Interviewer: The target is a nucleoside triphosphate pyrophosphohydrolase family protein from Brevibacterium.

Target sequence: MSKATDVREFMTACEQPVREQPTVISDVEKWERFCMLTEEFSEHKQALTALKQANENHSPSGIKDAMTELADSLVDMVYIILGTAHAYGLDFDELWGAVHRNNLTKIDPETGLVLKVNGKVQKPEGYVPVDLRSLIYPPKH

Starting minibinder: RRKKRSEKMEEVAKRVEEILKKVPPDASPSEILDIFFDLYAELIDEFDLDSEEISELREAFADILRKLE

Computed backbone of the complex, before any changes:
Amino acid sequence: MSKATDVREFMTACEQPVREQPTVISDVEKWERFCMLTEEFSEHKQALTALKQANENHSPSGIKDAMTELADSLVDMVYIILGTAHAYGLDFDELWGAVHRNNLTKIDPETGLVLKVNGKVQKPEGYVPVDLRSLIYPPKH
Amino acid sequence: RRKKRSEKMEEVAKRVEEILKKVPPDASPSEILDIFFDLYAELIDEFDLDSEEISELREAFADILRKLE
């Protein structure tokens, strides 16, 4: 059971649009999805401010409250991102898997670490970038 | 003082009206949506909007977009 499947279940119960194919959604729906994420990102920023204040005040209960708000904002942003993928008809699990497997190809098999030079990730010999377009719009034969 | 919420939202509406008057009359719905993307966060921060006021702003912009569809 993936997180994307969990979100689809709730969206279906809310009668929110879930599409089965890549769809250019309406400007109103783009706006609504943008607002959901923007508002939750604002809540994340508020949690960071609260955490800073609680830490400066040496308030253990304030720190716990702010960490709770921070955690809630992270989960809610992911929930909204997955819902937005469903609204556009994007198979998030497939896209995630492709991106994740591609990121793992950057790991040096000798060290088990990603090579960095001057703090920047270096790509191994023969690295192939992920092709999300072909996943979203597979070619016909 | 008791109507400060109502006066704040009137000022927000005036700000939005002033910005929209500067938009060319043949602007596409997509161009207006781009303006809304930039303006939304700015208005929330500038006027210190609460959740109910934010919901009103969101729906007002949605209504404008619906009329353009």
């Amino acid at each position: 059971m993936s997180k994307a499947t969990d979100v689809r279940e709730f969206m279906t119960a809310c009668e929110q649009p879930v599409r089965e194919q890549p769809t250019v959604i309406s400007d109103v729906e783009k706006w609504e999805r943008f607002c959901m994420l923007t508002e939750e990102f604002s809540e994340h920023k508020q949690a960071l401010t609260a955490l800073k204040q609680a830490n400066e005040n040496h308030s253990p209960s304030g720190i716990k409250d702010a960490m709770t708000e921070l955690a809630d904002s992270l989960v809610d942003m992911v929930y909204i991102i997955l819902g937005t993928a469903h609204a556009y008809g994007l198979d998030f699990d497939e896209l995630w898997g492709a991106v994740h497997r591609n990121n793992l190809t950057k790991i040096d098999p000798e060290t088990g670490l990603v090579l960095k030079v001057n703090g920047k990730v270096q790509k191994p010999e023969g690295y192939v970038p992920v092709d999300l377009r072909s996943l979203i719009y597979p070619p016909k034969h | 003082r008791r109507k400060k919420r109502s006066e704040k939202m009137e000022e927000v509406a005036k700000r939005v009206e002033e910005i929209l008057k500067k938009v060319p009359p043949d602007a596409s719905p997509s161009e207006i949506l781009d303006i809304f993307f930039d303006l939304y966060a700015e208005l929330i921060d500038e006027f210190d909007l609460d959740s109910e006021e934010i919901s009103e702003l969101r729906e007002a912009f949605a209504d404008i977009l619906r009329k353009l569809e």

All structures and changes in binding described here are computed, not measured.

If the binder's L33H and R66W variant were made, would it lose grip on the target?

Designer: Yes, its predicted grip loosens. Binder helix 2 trades a hydrophobic leucine for a more polar histidine, and helix 3 trades a positive charge for a bulky ring. Neither design can be placed reliably on the target, so contacts cannot explain the drop.

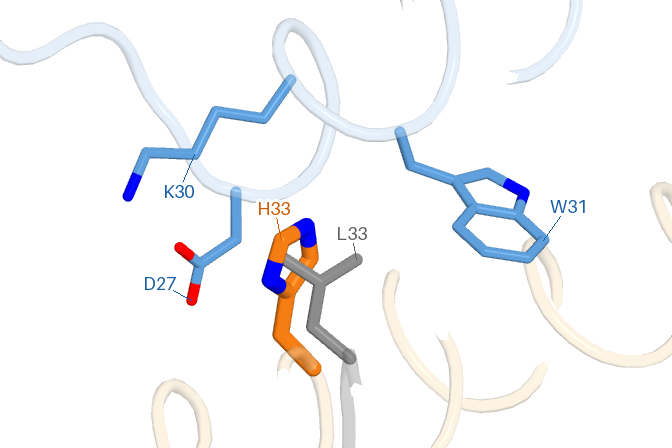
L33H near target Asp27, Lys30 and Trp31, with the old side chain gray, the new one orange and target residues blue. The close-ups each come from a single predicted structure, whose polar contacts are dashed; the text goes by what most predictions agree on, which may be fewer bonds.

Interviewer: Are P29A, L33P, A62L and E69M together likely to hurt the interaction?

Designer: Yes, they are predicted to hurt it. Proline at 33 could disrupt helix 2, but with several edits and no dependable binding mode, that is only a guess.

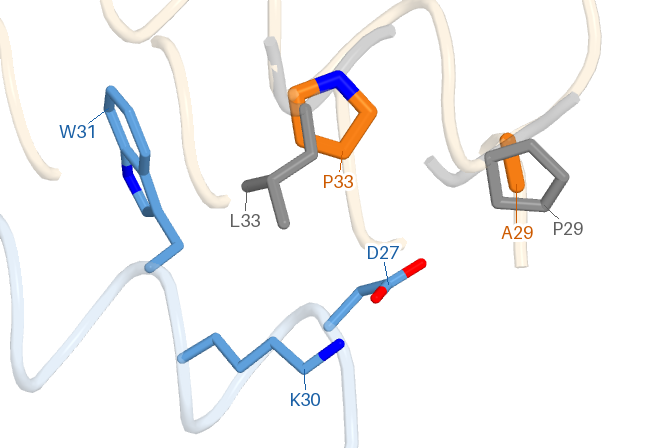
L33P and P29A near target Asp27, Lys30 and Trp31.

Interviewer: Does F37W sacrifice binding strength?

Designer: Yes, modelled strength falls. The aromatic side chain on helix 2 grows larger, but how the binder docks is still uncertain, so I cannot point to a clash.

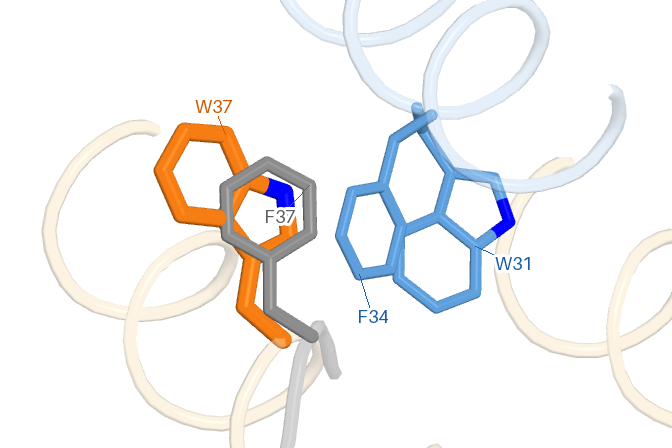
F37W beside target Trp31 and Phe34.

Interviewer: Do P29N and E69L make the binder less effective?

Designer: Yes, it is computed to bind less effectively. The edits sit on helix 2 and at the binder's C-terminus, again with no trustworthy contacts to interpret. The starting design remains the current lead.

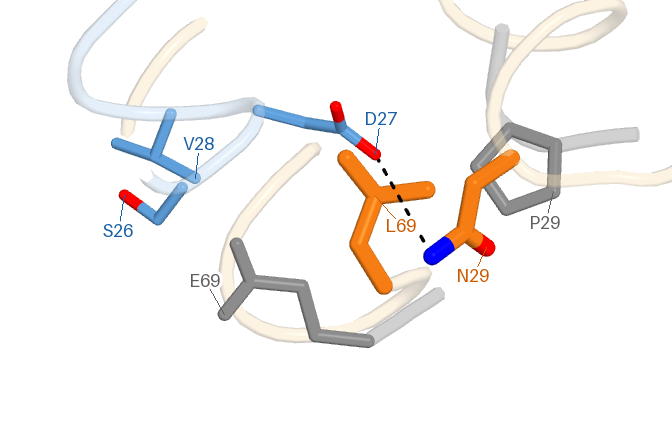
E69L and P29N near target Ser26, Asp27 and Val28.

Interviewer: Would a variant with F37M and F61M lose grip?

Designer: No, its predicted grip tightens greatly, and it becomes the current lead. A well-defined complex appears, with Met37 on helix 2 lying against target Trp31 and Phe34, and Met61 on helix 3 meeting the same tryptophan. Flexible methionines may fit around these rings better than rigid phenylalanines, which would agree with the poor showing of F37W. Neither edit can take the credit alone.

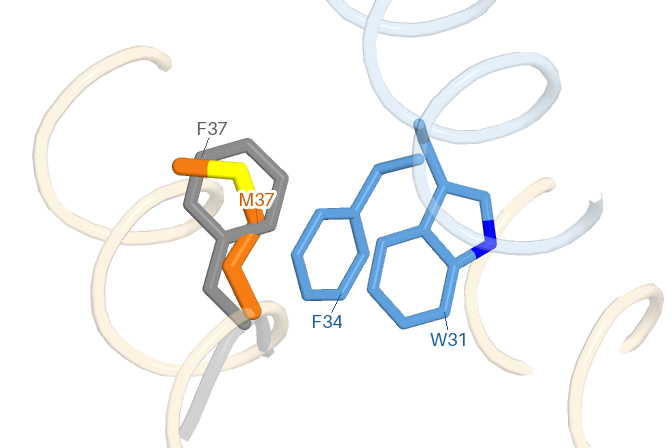
F37M beside target Trp31 and Phe34.

Interviewer: Are S51R, E53D, I54M and R58A likely to harm the interaction?

Designer: No, they are expected to help, and all these helix 3 edits carry forward. Ser51 has no stable partner, whereas Arg51 forms a salt bridge with target Glu43. Met54 keeps isoleucine's contact with target Glu39 and also reaches Ser42. Position 53 stays out of the interface.

Ala58 retains the backbone hydrogen bond to target Trp31 and the packing against Cys35, but gives up arginine's salt bridge to Glu39. Binder Tyr40 also loses packing against target Phe34 and Glu39. The gains at 51 and 54 plausibly outweigh these losses.

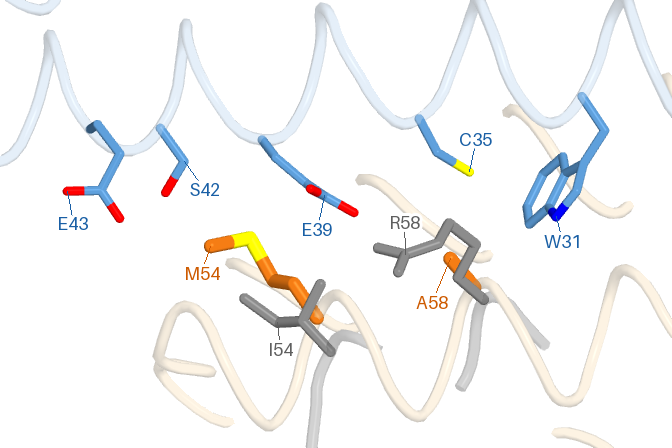
R58A and I54M with target Trp31, Cys35, Glu39, Ser42 and Glu43.

Interviewer: Does A27P cost binding strength?

Designer: No, predicted strength is about the same. Neither residue at this binder loop position holds a contact with the target. Binder Pro29 gains contact with target Asp27, and binder Glu69 with the backbone of Asp27 and Val28, but to no clear benefit. The edit is not kept.

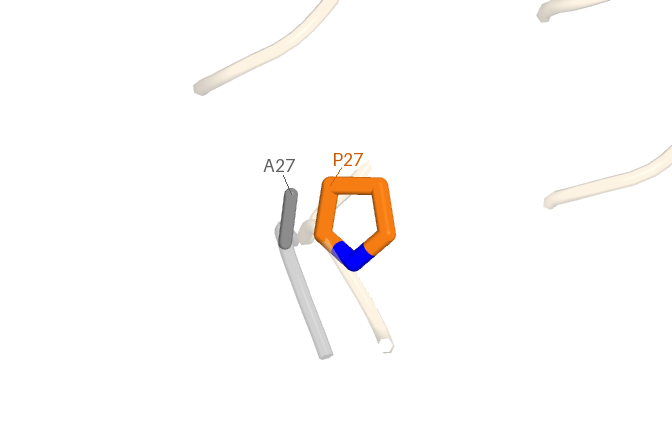
A27P, with no target residue close enough to draw.

Interviewer: Do M37L and Y40V render the binder less effective?

Designer: Yes, far less effective in the prediction, so both are dropped. Leu37 touches the same target rings as methionine. Tyr40, however, spans target Trp31, Cys35 and Thr38 and hydrogen-bonds to Glu39, while the short valine reaches only Trp31 and Phe34. Binder Met54 also loses target Ser42, and binder Glu59 comes near the like-charged target Glu32. Losing tyrosine's reach and hydroxyl seems the likelier cause, though this round does not isolate it.

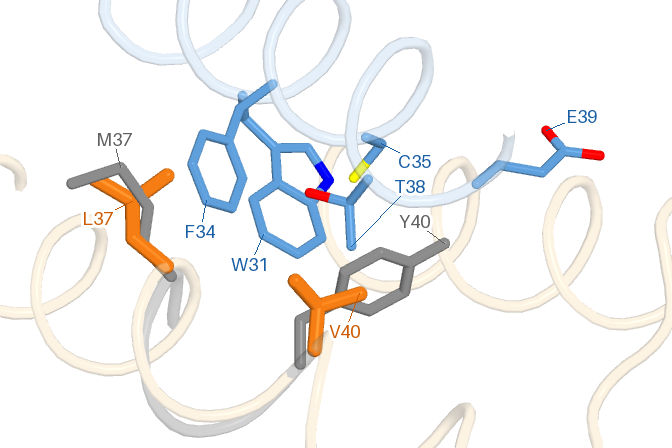
Y40V and M37L with target Trp31, Phe34, Cys35, Thr38 and Glu39.

Interviewer: If the L65I variant were made, would its grip loosen?

Designer: No, its modelled grip stays about level, and the current lead stands. On helix 3, leucine touches target Trp31, and isoleucine adds Asp27 and Val28. Binder Glu69 gains hydrogen bonds to their backbone but also nears the negative charge of Asp27, which may offset the gain.

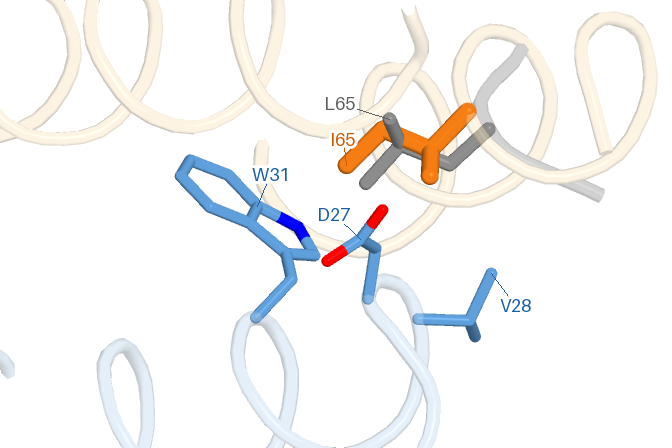
L65I beside target Asp27, Val28 and Trp31.

Interviewer: Is the combination of S30N, Y40L, M54R and L65V likely to hurt?

Designer: Yes, predicted binding suffers badly, and none is kept. In the current lead, Ser30 makes a backbone hydrogen bond with target Asp27, while Tyr40, Met54 and Leu65 cover the target helix from Trp31 to Ser42. The variant has no reliable placement at all. Removing Tyr40 is again a suspect, but the other edits may share the blame.

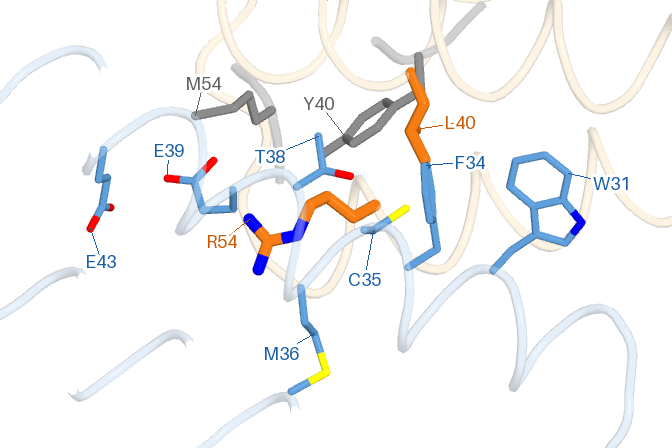
Y40L and M54R with target residues including Trp31, Phe34, Glu39 and Glu43.

Interviewer: Does A62L sacrifice strength?

Designer: Yes, computed strength drops, so alanine stays. From helix 3, Ala62 only grazes target Val28 and Trp31. Leucine presses against both, but binder Arg66 loses its contact with Val28. Extra hydrophobic bulk here may just displace a useful neighbour.

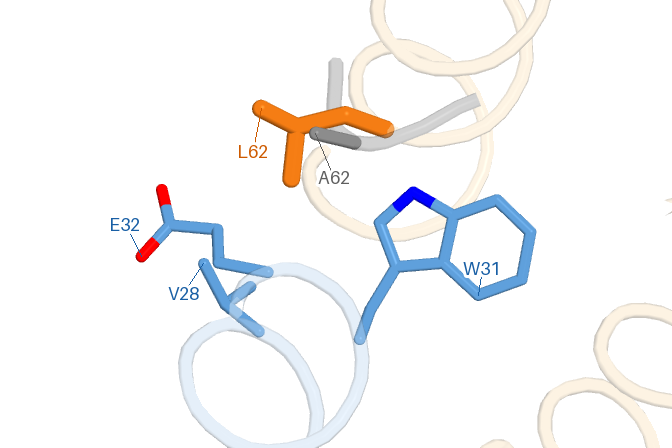
A62L beside target Val28, Trp31 and Glu32.

Interviewer: Do F36R, D45L, M54R and L65I leave the binder less effective?

Designer: Yes, it is predicted to bind far less effectively, and the set is discarded. The edits remove Phe36, which rests on target Trp31, Asp45, which forms a salt bridge with target Lys45, and Met54, which lies along target Glu39 and Ser42. No convincing complex remains. Since L65I alone is neutral, I suspect the swaps between hydrophobic and charged side chains.

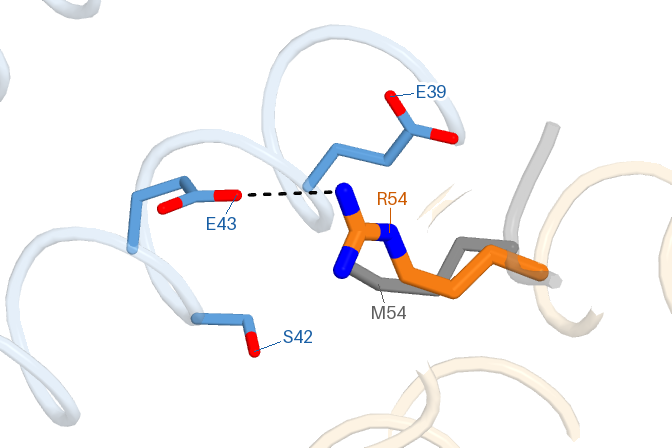
M54R near target Glu39, Ser42 and Glu43.

Interviewer: Would the binder lose grip with L49N and A58R?

Designer: Yes, its grip is expected to loosen, so the current lead is unchanged. Loop position 49 only brushes target Gln46 either way. Arg58 restores the salt bridge to target Glu39, and binder Tyr40 and Ile44 gain packing, yet Met54 comes away from target Glu39 and Ser42. Arg58 and Met54 may compete for room, although an effect of Asn49 cannot be excluded.

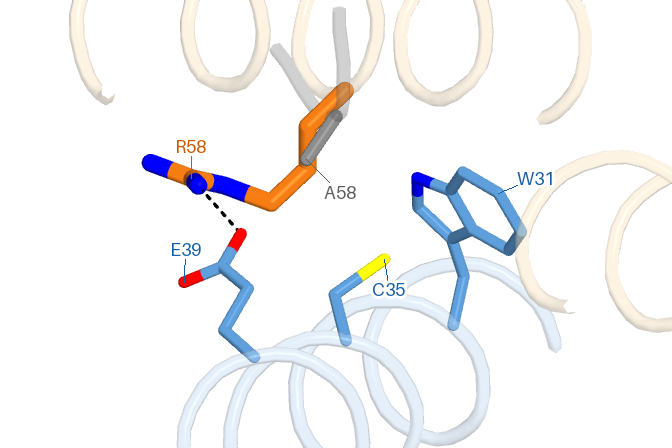
A58R beside target Trp31, Cys35 and Glu39.

Interviewer: Are A62K and L65I likely to hurt the interaction?

Designer: No, they are predicted to help, and both join the current lead. Lys62 lies along target Val28 and Trp31 and forms a salt bridge with Glu32, which binder Arg66 relinquishes. Ile65 and Glu69 pick up contacts with target Asp27 and Val28 as before, while binder Ser30 loses its hydrogen bond. Because L65I alone changes little, lysine appears to make the difference. Unlike leucine at 62, it offers a complementary charge as well as packing.

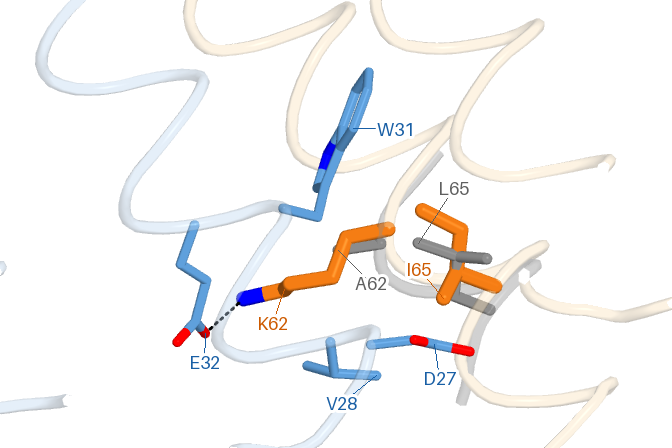
L65I and A62K with target Asp27, Val28, Trp31 and Glu32.

Interviewer: Does P29S give up binding strength?

Designer: No, predicted strength improves, and the edit is kept. Proline on helix 2 only skims target Asp27, whereas serine sits against it and forms a hydrogen bond. Binder Ser30 also regains its backbone hydrogen bond to that residue. The aspartate probably favours a hydrogen-bond donor, which proline lacks. The earlier alanine and asparagine at 29 come with other edits in poorly docked designs, so they offer no fair comparison.

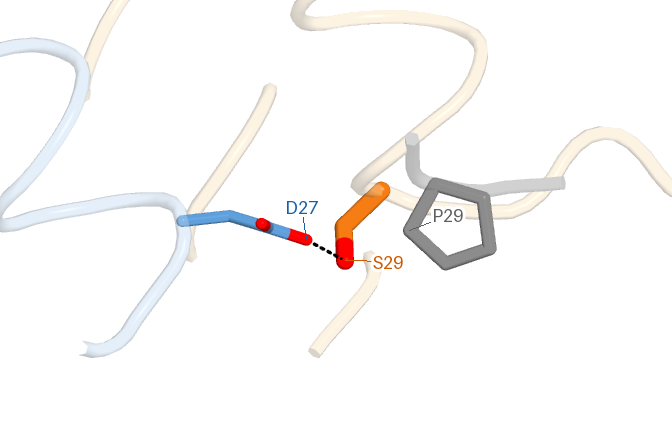
P29S beside target Asp27.

Interviewer: Do E10R and K67A render the binder less effective?

Designer: No, it is modelled as about equally effective, and neither is adopted. These positions, on helices 1 and 3, have no lasting contact with the target before or after.

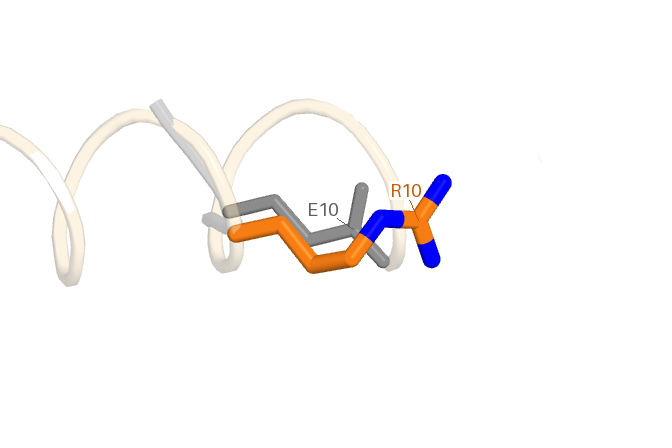
E10R, with no target residue close enough to draw.

Interviewer: Which design comes out best overall?

Designer: The one carrying P29S, F37M, S51R, E53D, I54M, R58A, F61M, A62K and L65I. It has a confidently modelled interface and is predicted to bind far better than the start.

Its sequence: RRKKRSEKMEEVAKRVEEILKKVPPDASSSEILDIFMDLYAELIDEFDLDREDMSELAEAMKDIIRKLE

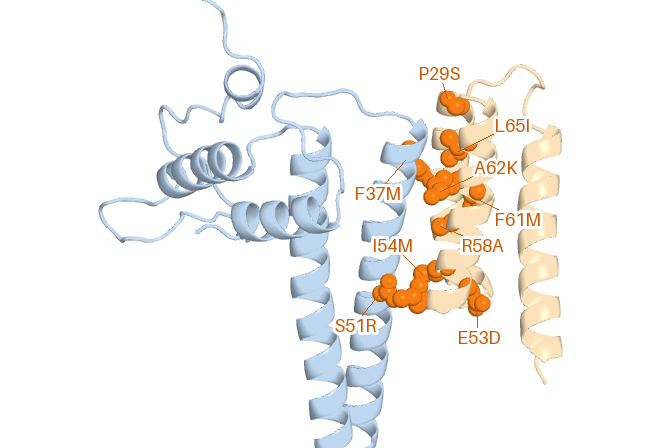
The whole final complex, with the target pale blue, the binder pale orange and side chains that differ from the start as orange spheres.

Interviewer: What does this target want from a binder?

Designer: The predictions favour a hydrophobic cradle around target Trp31, built from binder Leu33, Phe36, Met37, Tyr40, Met61 and Ile65. They prefer flexible side chains at 37 and 61, a tyrosine at 40 that reaches target Glu39, and a small residue at 58 beside Met54.

Around that core, they favour matched polar partners: binder Ser29 and Ser30 for target Asp27, Lys62 for target Glu32, Arg51 for target Glu40 and Glu43, and Asp45 for target Lys45.

They argue against leucine at 62 and, on the less certain evidence of combined edits, against shrinking Tyr40 or putting arginine at 36 or 54. An added contact, even a salt bridge, may bring no predicted gain if it displaces a neighbour's packing.